# A minibinder on the strands and loops of a spore coat U/FanG protein

The covered surface was a set of β-strands bordered by aspartate-rich loops. It belonged to a spore coat protein U/FanG domain-containing protein from Mangrovibacter, possibly represented by just one domain. An 84-residue minibinder paired a strand with the target's C-terminal strand and laid two helices alongside. Nothing here was measured: the structures were predicted, and every statement about binding was inferred from them.

Target sequence: MKVKNIAYACALAVISFANQADDNTSMHVTLQVMKSCSLSASDMDFSRHSSADTSEITASSELSITCTKGTPWKLTADSADQANGTFYLHPSSDMTDAANIAYKLYSDASKSEQITSTDGLESTGTGTLQNQTLYGVIEANALTSAVAGQYDDDVNLYLTY

Starting binder: SLEEEIKEIKRKIRILQKKFREAAKKMSKDGKVVYYMAIIGGVPKIEYDEEDVKNPEEFKKFAEDYLKEYQELKEKLRELEAQL

Each mutant was built on the baseline, the best design so far, and compared with it. All changes were in the binder.

## The strand's end and the Asp154 patch

I40E replaced Ile40, a residue of the pairing strand that rested against the target's Tyr161. Computed binding went down. Glutamate still touched the tyrosine, but a charged side chain was probably a poorer partner for the ring than branched hydrocarbon.

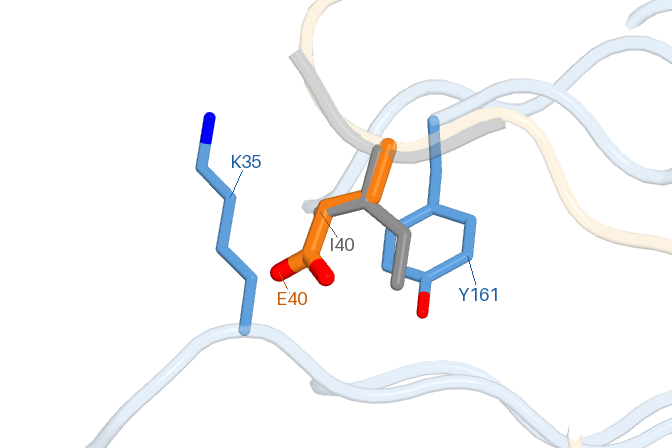
I40E near target Lys35 and Tyr161, with the old side chain gray, the new one orange and target residues blue. These views use one predicted model apiece and draw its polar contacts as dashes; a bond that most other predictions lack is treated as absent in the text.

K18R altered a helix 1 lysine that only grazed the target's Asp152 and Asp154. Computed binding held about level. Arginine formed salt bridges with both aspartates, yet exposed ion pairs often gain little over contact with water.

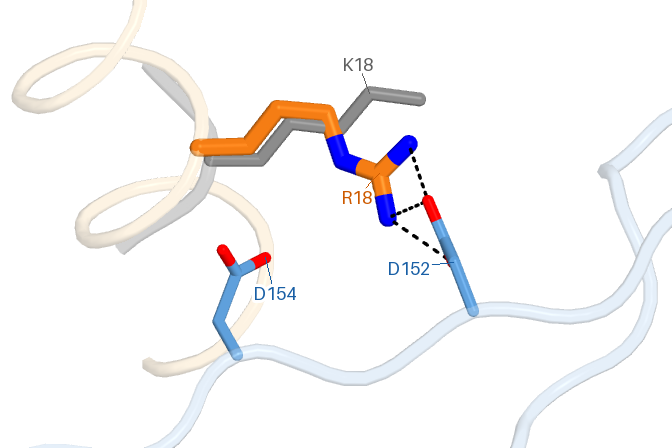
K18R beside target Asp152 and Asp154.

R21F+K74A replaced two basic residues. Arg21 had formed a salt bridge with target Asp154, while Lys74, on helix 2, had paired with target Asp78 and hydrogen-bonded to the backbone of Ser79. Computed binding fell sharply, and the binder could not be placed with confidence. Losing two charged anchors was a plausible cause, though their shares could not be separated.

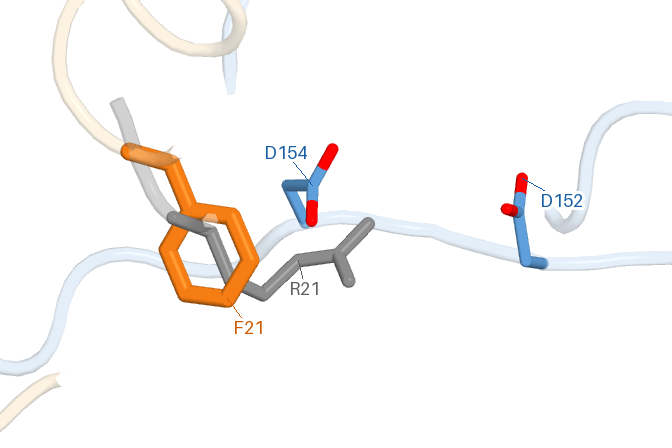
R21F with target Asp152 and Asp154.

R21F+L77I again replaced the Arg21 that paired with target Asp154, along with Leu77, which brushed target Ala80. Computed binding dropped. Phe21 scarcely reached the aspartate, and Ile77 made no consistent contact. The milder loss here suggested that removing Lys74 had added to the previous one.

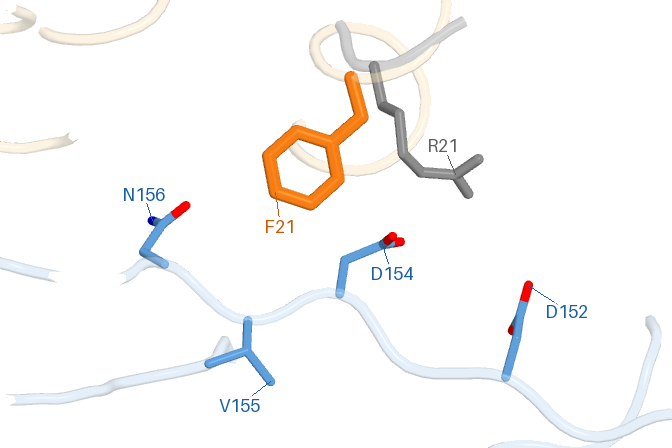
R21F near target Asp152, Asp154, Val155 and Asn156.

## The paired strand and its flanks

A38H enlarged Ala38, a strand residue in light contact with the target's Leu159 and Tyr161. Computed binding went down steeply, leaving no reliable pose. The alanine may have made so little contact because only a small side chain fitted there.

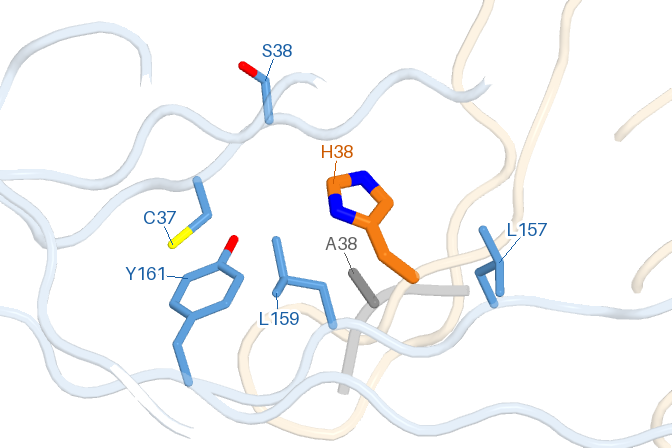
A38H among target Cys37, Ser38, Leu157, Leu159 and Tyr161.

K18E reversed the charge of the lysine lying just within reach of target Asp152 and Asp154. The result was lower computed binding. Glutamate kept only a marginal contact with Asp154. Since lysine and arginine had fared alike, repulsion from the acidic patch was the likely reason.

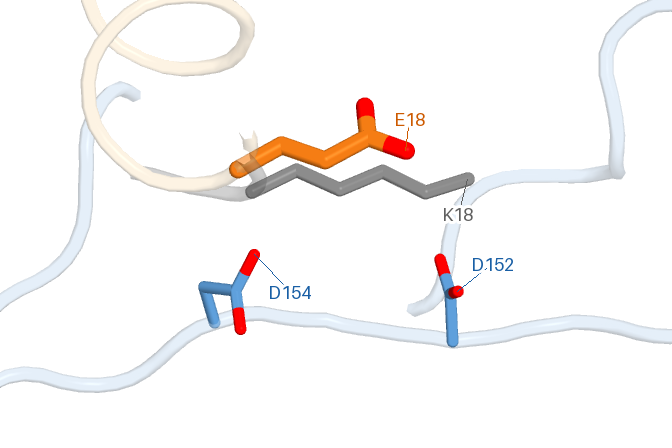
K18E facing target Asp152 and Asp154.

V34L+K74Y changed Val34, a loop residue against target Ser40, and Lys74, the partner of target Asp78 and Ser79. A large fall in computed binding followed, with no trustworthy placement. Tyrosine could not supply the lysine's charge, although the larger leucine may also have contributed.

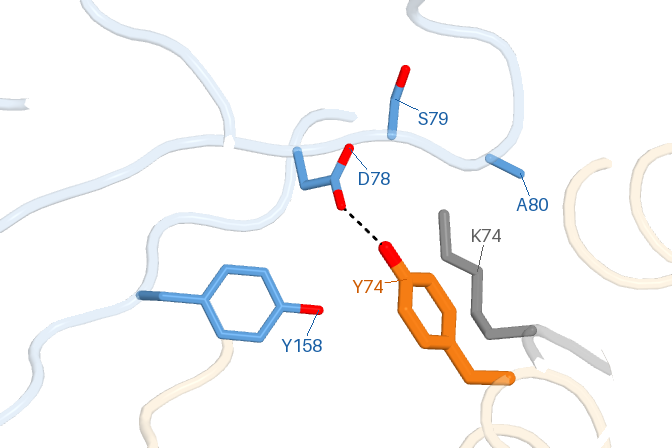
K74Y near target Asp78, Ser79, Ala80 and Tyr158.

A38W put the largest side chain in place of the alanine that skimmed target Leu159 and Tyr161. Computed binding plunged, and the pose became uncertain. With polar histidine and greasy tryptophan faring alike, size looked like the obstacle, perhaps because a ring forced the paired strands apart.

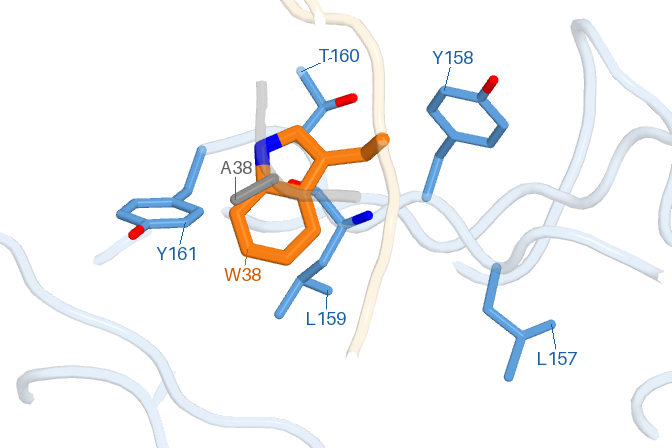
A38W laid onto the earlier design's pose, with target residues Leu157 through Tyr161.

## Helix 1 at the Asp81 loop

K10Q neutralized Lys10, which lay against the target's Asp81 without forming a salt bridge. Computed binding went up, and this mutant became the baseline. Glutamine touched the same aspartate, so the contacts did not explain the gain.

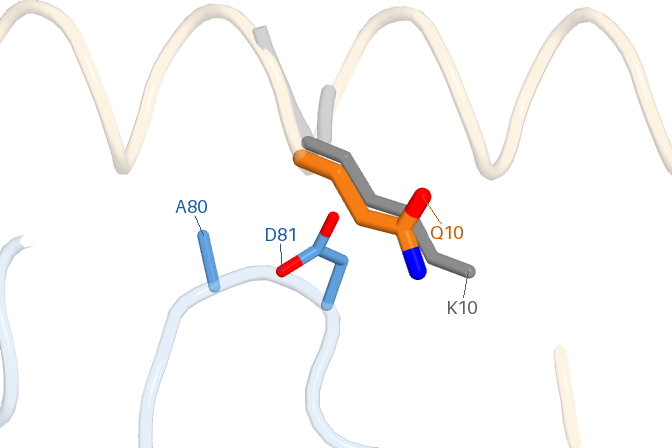
K10Q beside target Ala80 and Asp81.

Q10E+R14M changed that glutamine at target Asp81 together with Arg14, which now leaned on target His90. Computed binding sank far below the baseline. Glu10 stayed against Asp81, and Met14 touched target Ala80, Asp81 and His90. Elsewhere, binder Gln17 and Val34 lost their contacts with target Asp154 and Ser40. Adding a negative charge while removing a positive one probably suited this acidic loop poorly.

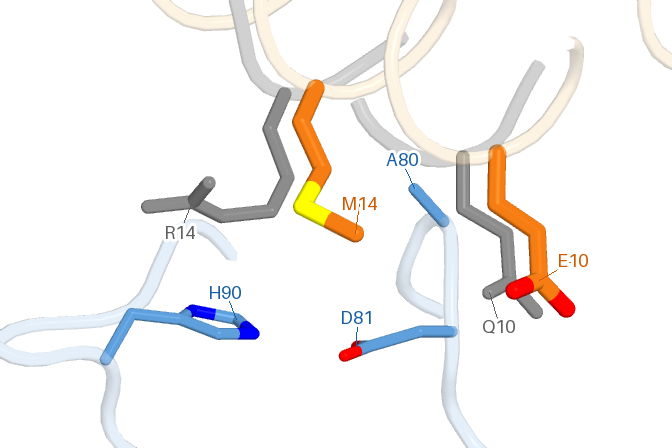
Q10E+R14M with target Ala80, Asp81 and His90.

## Strand side chains and the adjoining helices

K18A+A38Y shortened Lys18, then barely in reach of target Asp154, and enlarged Ala38 beside target Leu159 and Tyr161. Computed binding was much lower, with no dependable pose. Another ring at position 38 fitted the crowding explanation, though the loss of the lysine was not tested alone.

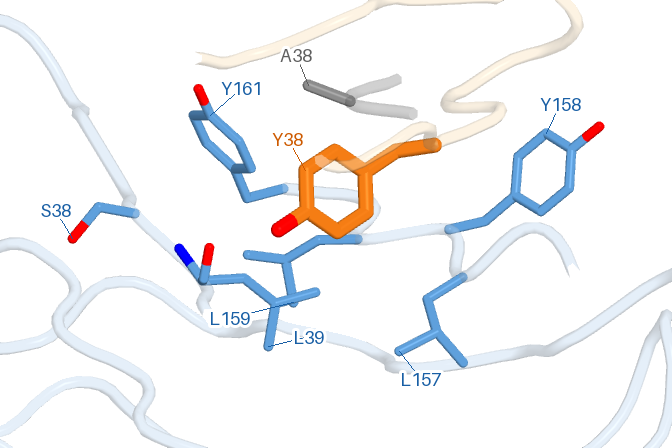
A38Y laid onto the earlier design's pose, near target Ser38, Leu39, Leu157, Tyr158, Leu159 and Tyr161.

Y36F+Y70I replaced two tyrosines. Tyr36 had hydrogen-bonded to the backbone of target Cys37 and nestled against Ser38, Leu39 and Leu159. Tyr70, on helix 2, had hydrogen-bonded to target Asn156 and Tyr158. Computed binding rose, and both changes were carried forward.

Phe36 packed against all four of the tyrosine's former neighbors, while Ile70 had no stable target contact. Helix 1 also changed partners: Lys18 formed salt bridges with target Asp152 and Asp154, and Arg21 switched from Asp154 to target Asp43. The binder's Gln17 and Val34 contacts disappeared. A ring without a hydroxyl may have settled better between the leucines, but neither change could be credited alone.

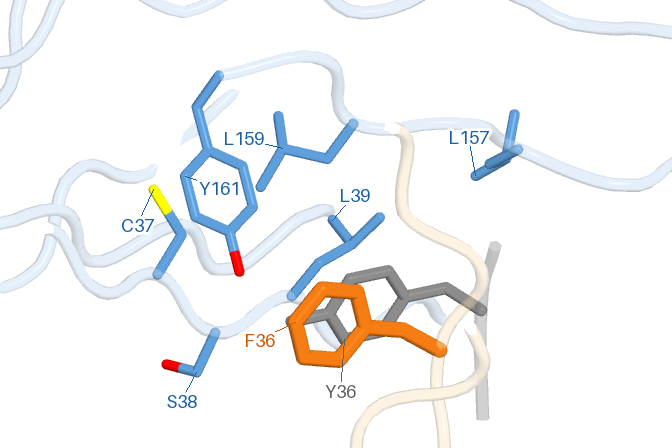
Y36F among target Cys37, Ser38, Leu39, Leu157, Leu159 and Tyr161.

I13V+F36K trimmed Ile13, which sat on target Ala80, and replaced the phenylalanine lodged among target Cys37, Ser38, Leu39 and Leu159. Computed binding went down heavily, and no convincing pose emerged. A charge in that largely nonpolar site was the likelier cause, although valine also offered less surface to Ala80.

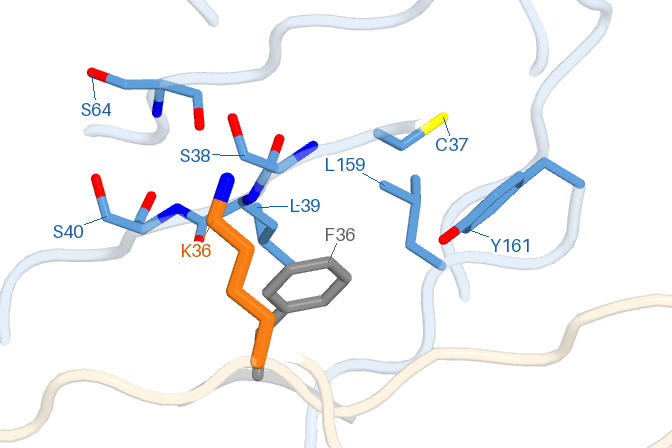
F36K laid onto the earlier design's pose, with target Cys37 through Ser40, Ser64, Leu159 and Tyr161.

F36D+I40W changed the same phenylalanine in its leucine-lined site, plus the isoleucine on target Tyr161. There was a steep drop in computed binding, and the binder's position was again uncertain. Both mutants with a charge at position 36 had fared badly, consistent with a need for hydrophobic packing. The tryptophan's own effect remained unknown.

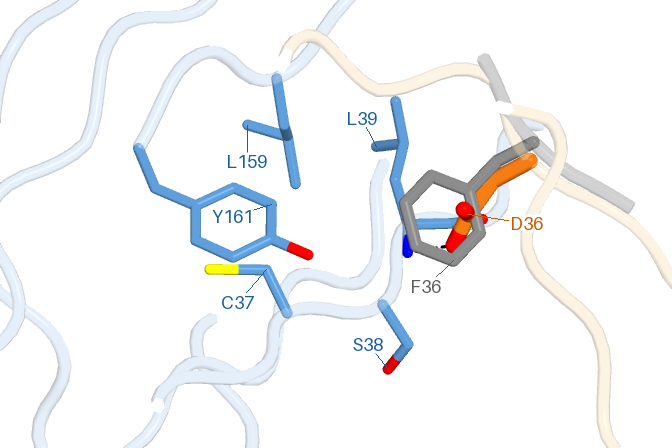
F36D near target Cys37, Ser38, Leu39, Leu159 and Tyr161.

## The rim of the interface

R21A+I40E replaced Arg21, now paired with target Asp43, and Ile40, still against target Tyr161. Computed binding fell a long way. Ala21 made no lasting contact and Glu40 remained on the tyrosine, while binder Gly41 gained a backbone hydrogen bond to it. The drop exceeded that of I40E alone, hinting that the salt bridge mattered, although the baselines differed.

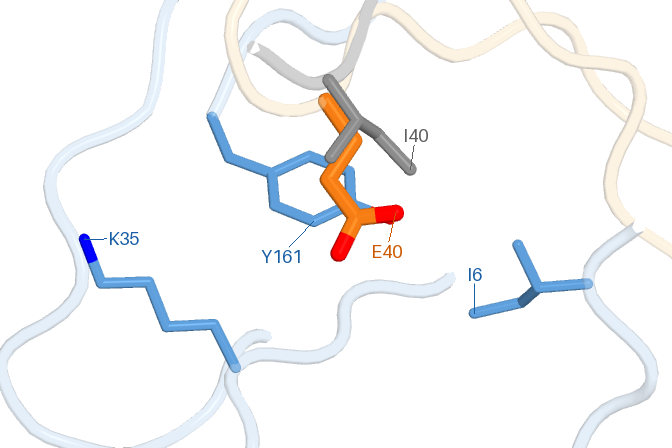
I40E with target Ile6, Lys35 and Tyr161.

R14M+E47L changed Arg14, resting on target His90, and Glu47, a second-strand residue that grazed target Tyr161. Computed binding was essentially unchanged, so the baseline stayed. Met14 spread over target Ala80, Asp81 and His90, while Leu47 remained peripheral. Binder Gln10 lost contact with target Ala80, as did Phe36 with target Leu159, possibly offsetting any gain. Methionine's tolerance here pointed toward Glu10, or the combination, as the trouble in Q10E+R14M.

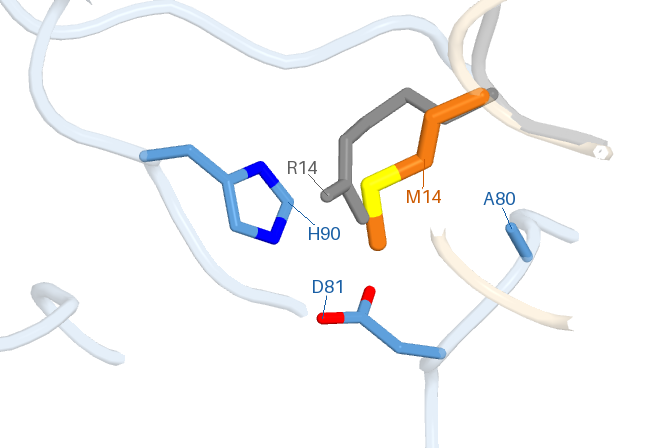
R14M beside target Ala80, Asp81 and His90.

I13L+G41D altered Ile13, on target Ala80, and Gly41, a loop residue that just brushed target Tyr161. Computed binding went up, making this the new baseline. Leu13 kept the alanine contact. Asp41 formed a salt bridge with target Lys35 and a backbone hydrogen bond with Tyr161. Binder Lys74 also traded a hydrogen bond to target Tyr158 for one to the Ser79 backbone. Securing the end of the strand pairing was an attractive explanation, but leucine may have helped too.

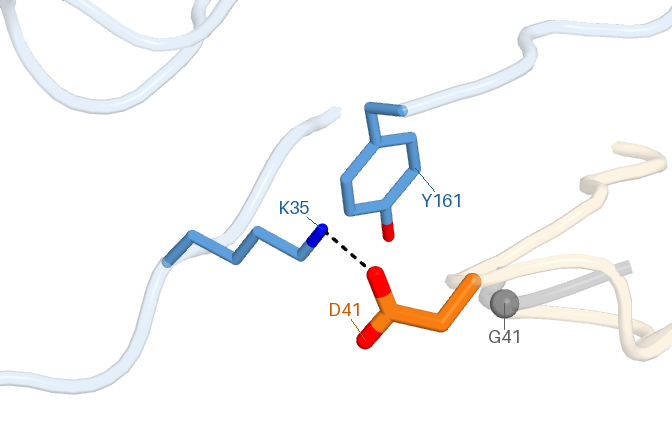
G41D with target Lys35 and Tyr161.

## What the surface favored

The best design carried K10Q+I13L+Y36F+G41D+Y70I. Its computed binding was far above that of the starting design, and its interface was confidently predicted.

Final binder: SLEEEIKEIQRKLRILQKKFREAAKKMSKDGKVVYFMAIIDGVPKIEYDEEDVKNPEEFKKFAEDYLKEIQELKEKLRELEAQL

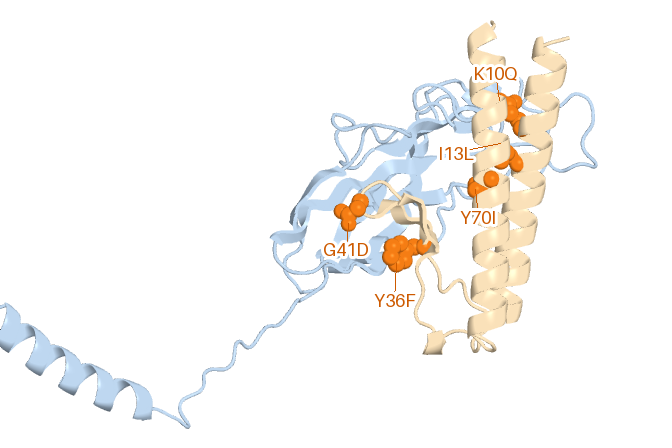
The whole final complex, with the target pale blue, the binder pale orange and side chains that differ from the start as orange spheres.

The predictions favored an interface built around the paired strand. Binder Met37 and Ile39 hydrogen-bonded to the target backbone at Leu159, with Ile39 also reaching Tyr161, and both packed on Tyr158; neither was varied. Around them, the preferred side chains were a nonpolar ring at position 36, a small residue at 38, isoleucine at 40 and aspartate at 41, facing target Lys35.

On the helices, the predictions favored positive charges at binder positions 18, 21 and 74, opposite target Asp152 and Asp154, Asp43 and Asp78, respectively. The evidence for 21 and 74 came only from paired changes. Near target Ala80, they favored neutral glutamine at 10 and an aliphatic residue at 13, with arginine or methionine tolerated at 14. Binder Tyr66 hydrogen-bonded to target Asn156, while tyrosine at 70 was dispensable alongside Phe36.

The features to avoid, by these predictions, were rings at position 38, charges at 36, glutamate at 18 or 40 and probably at 10, and the loss of the basic residues at 21 and 74.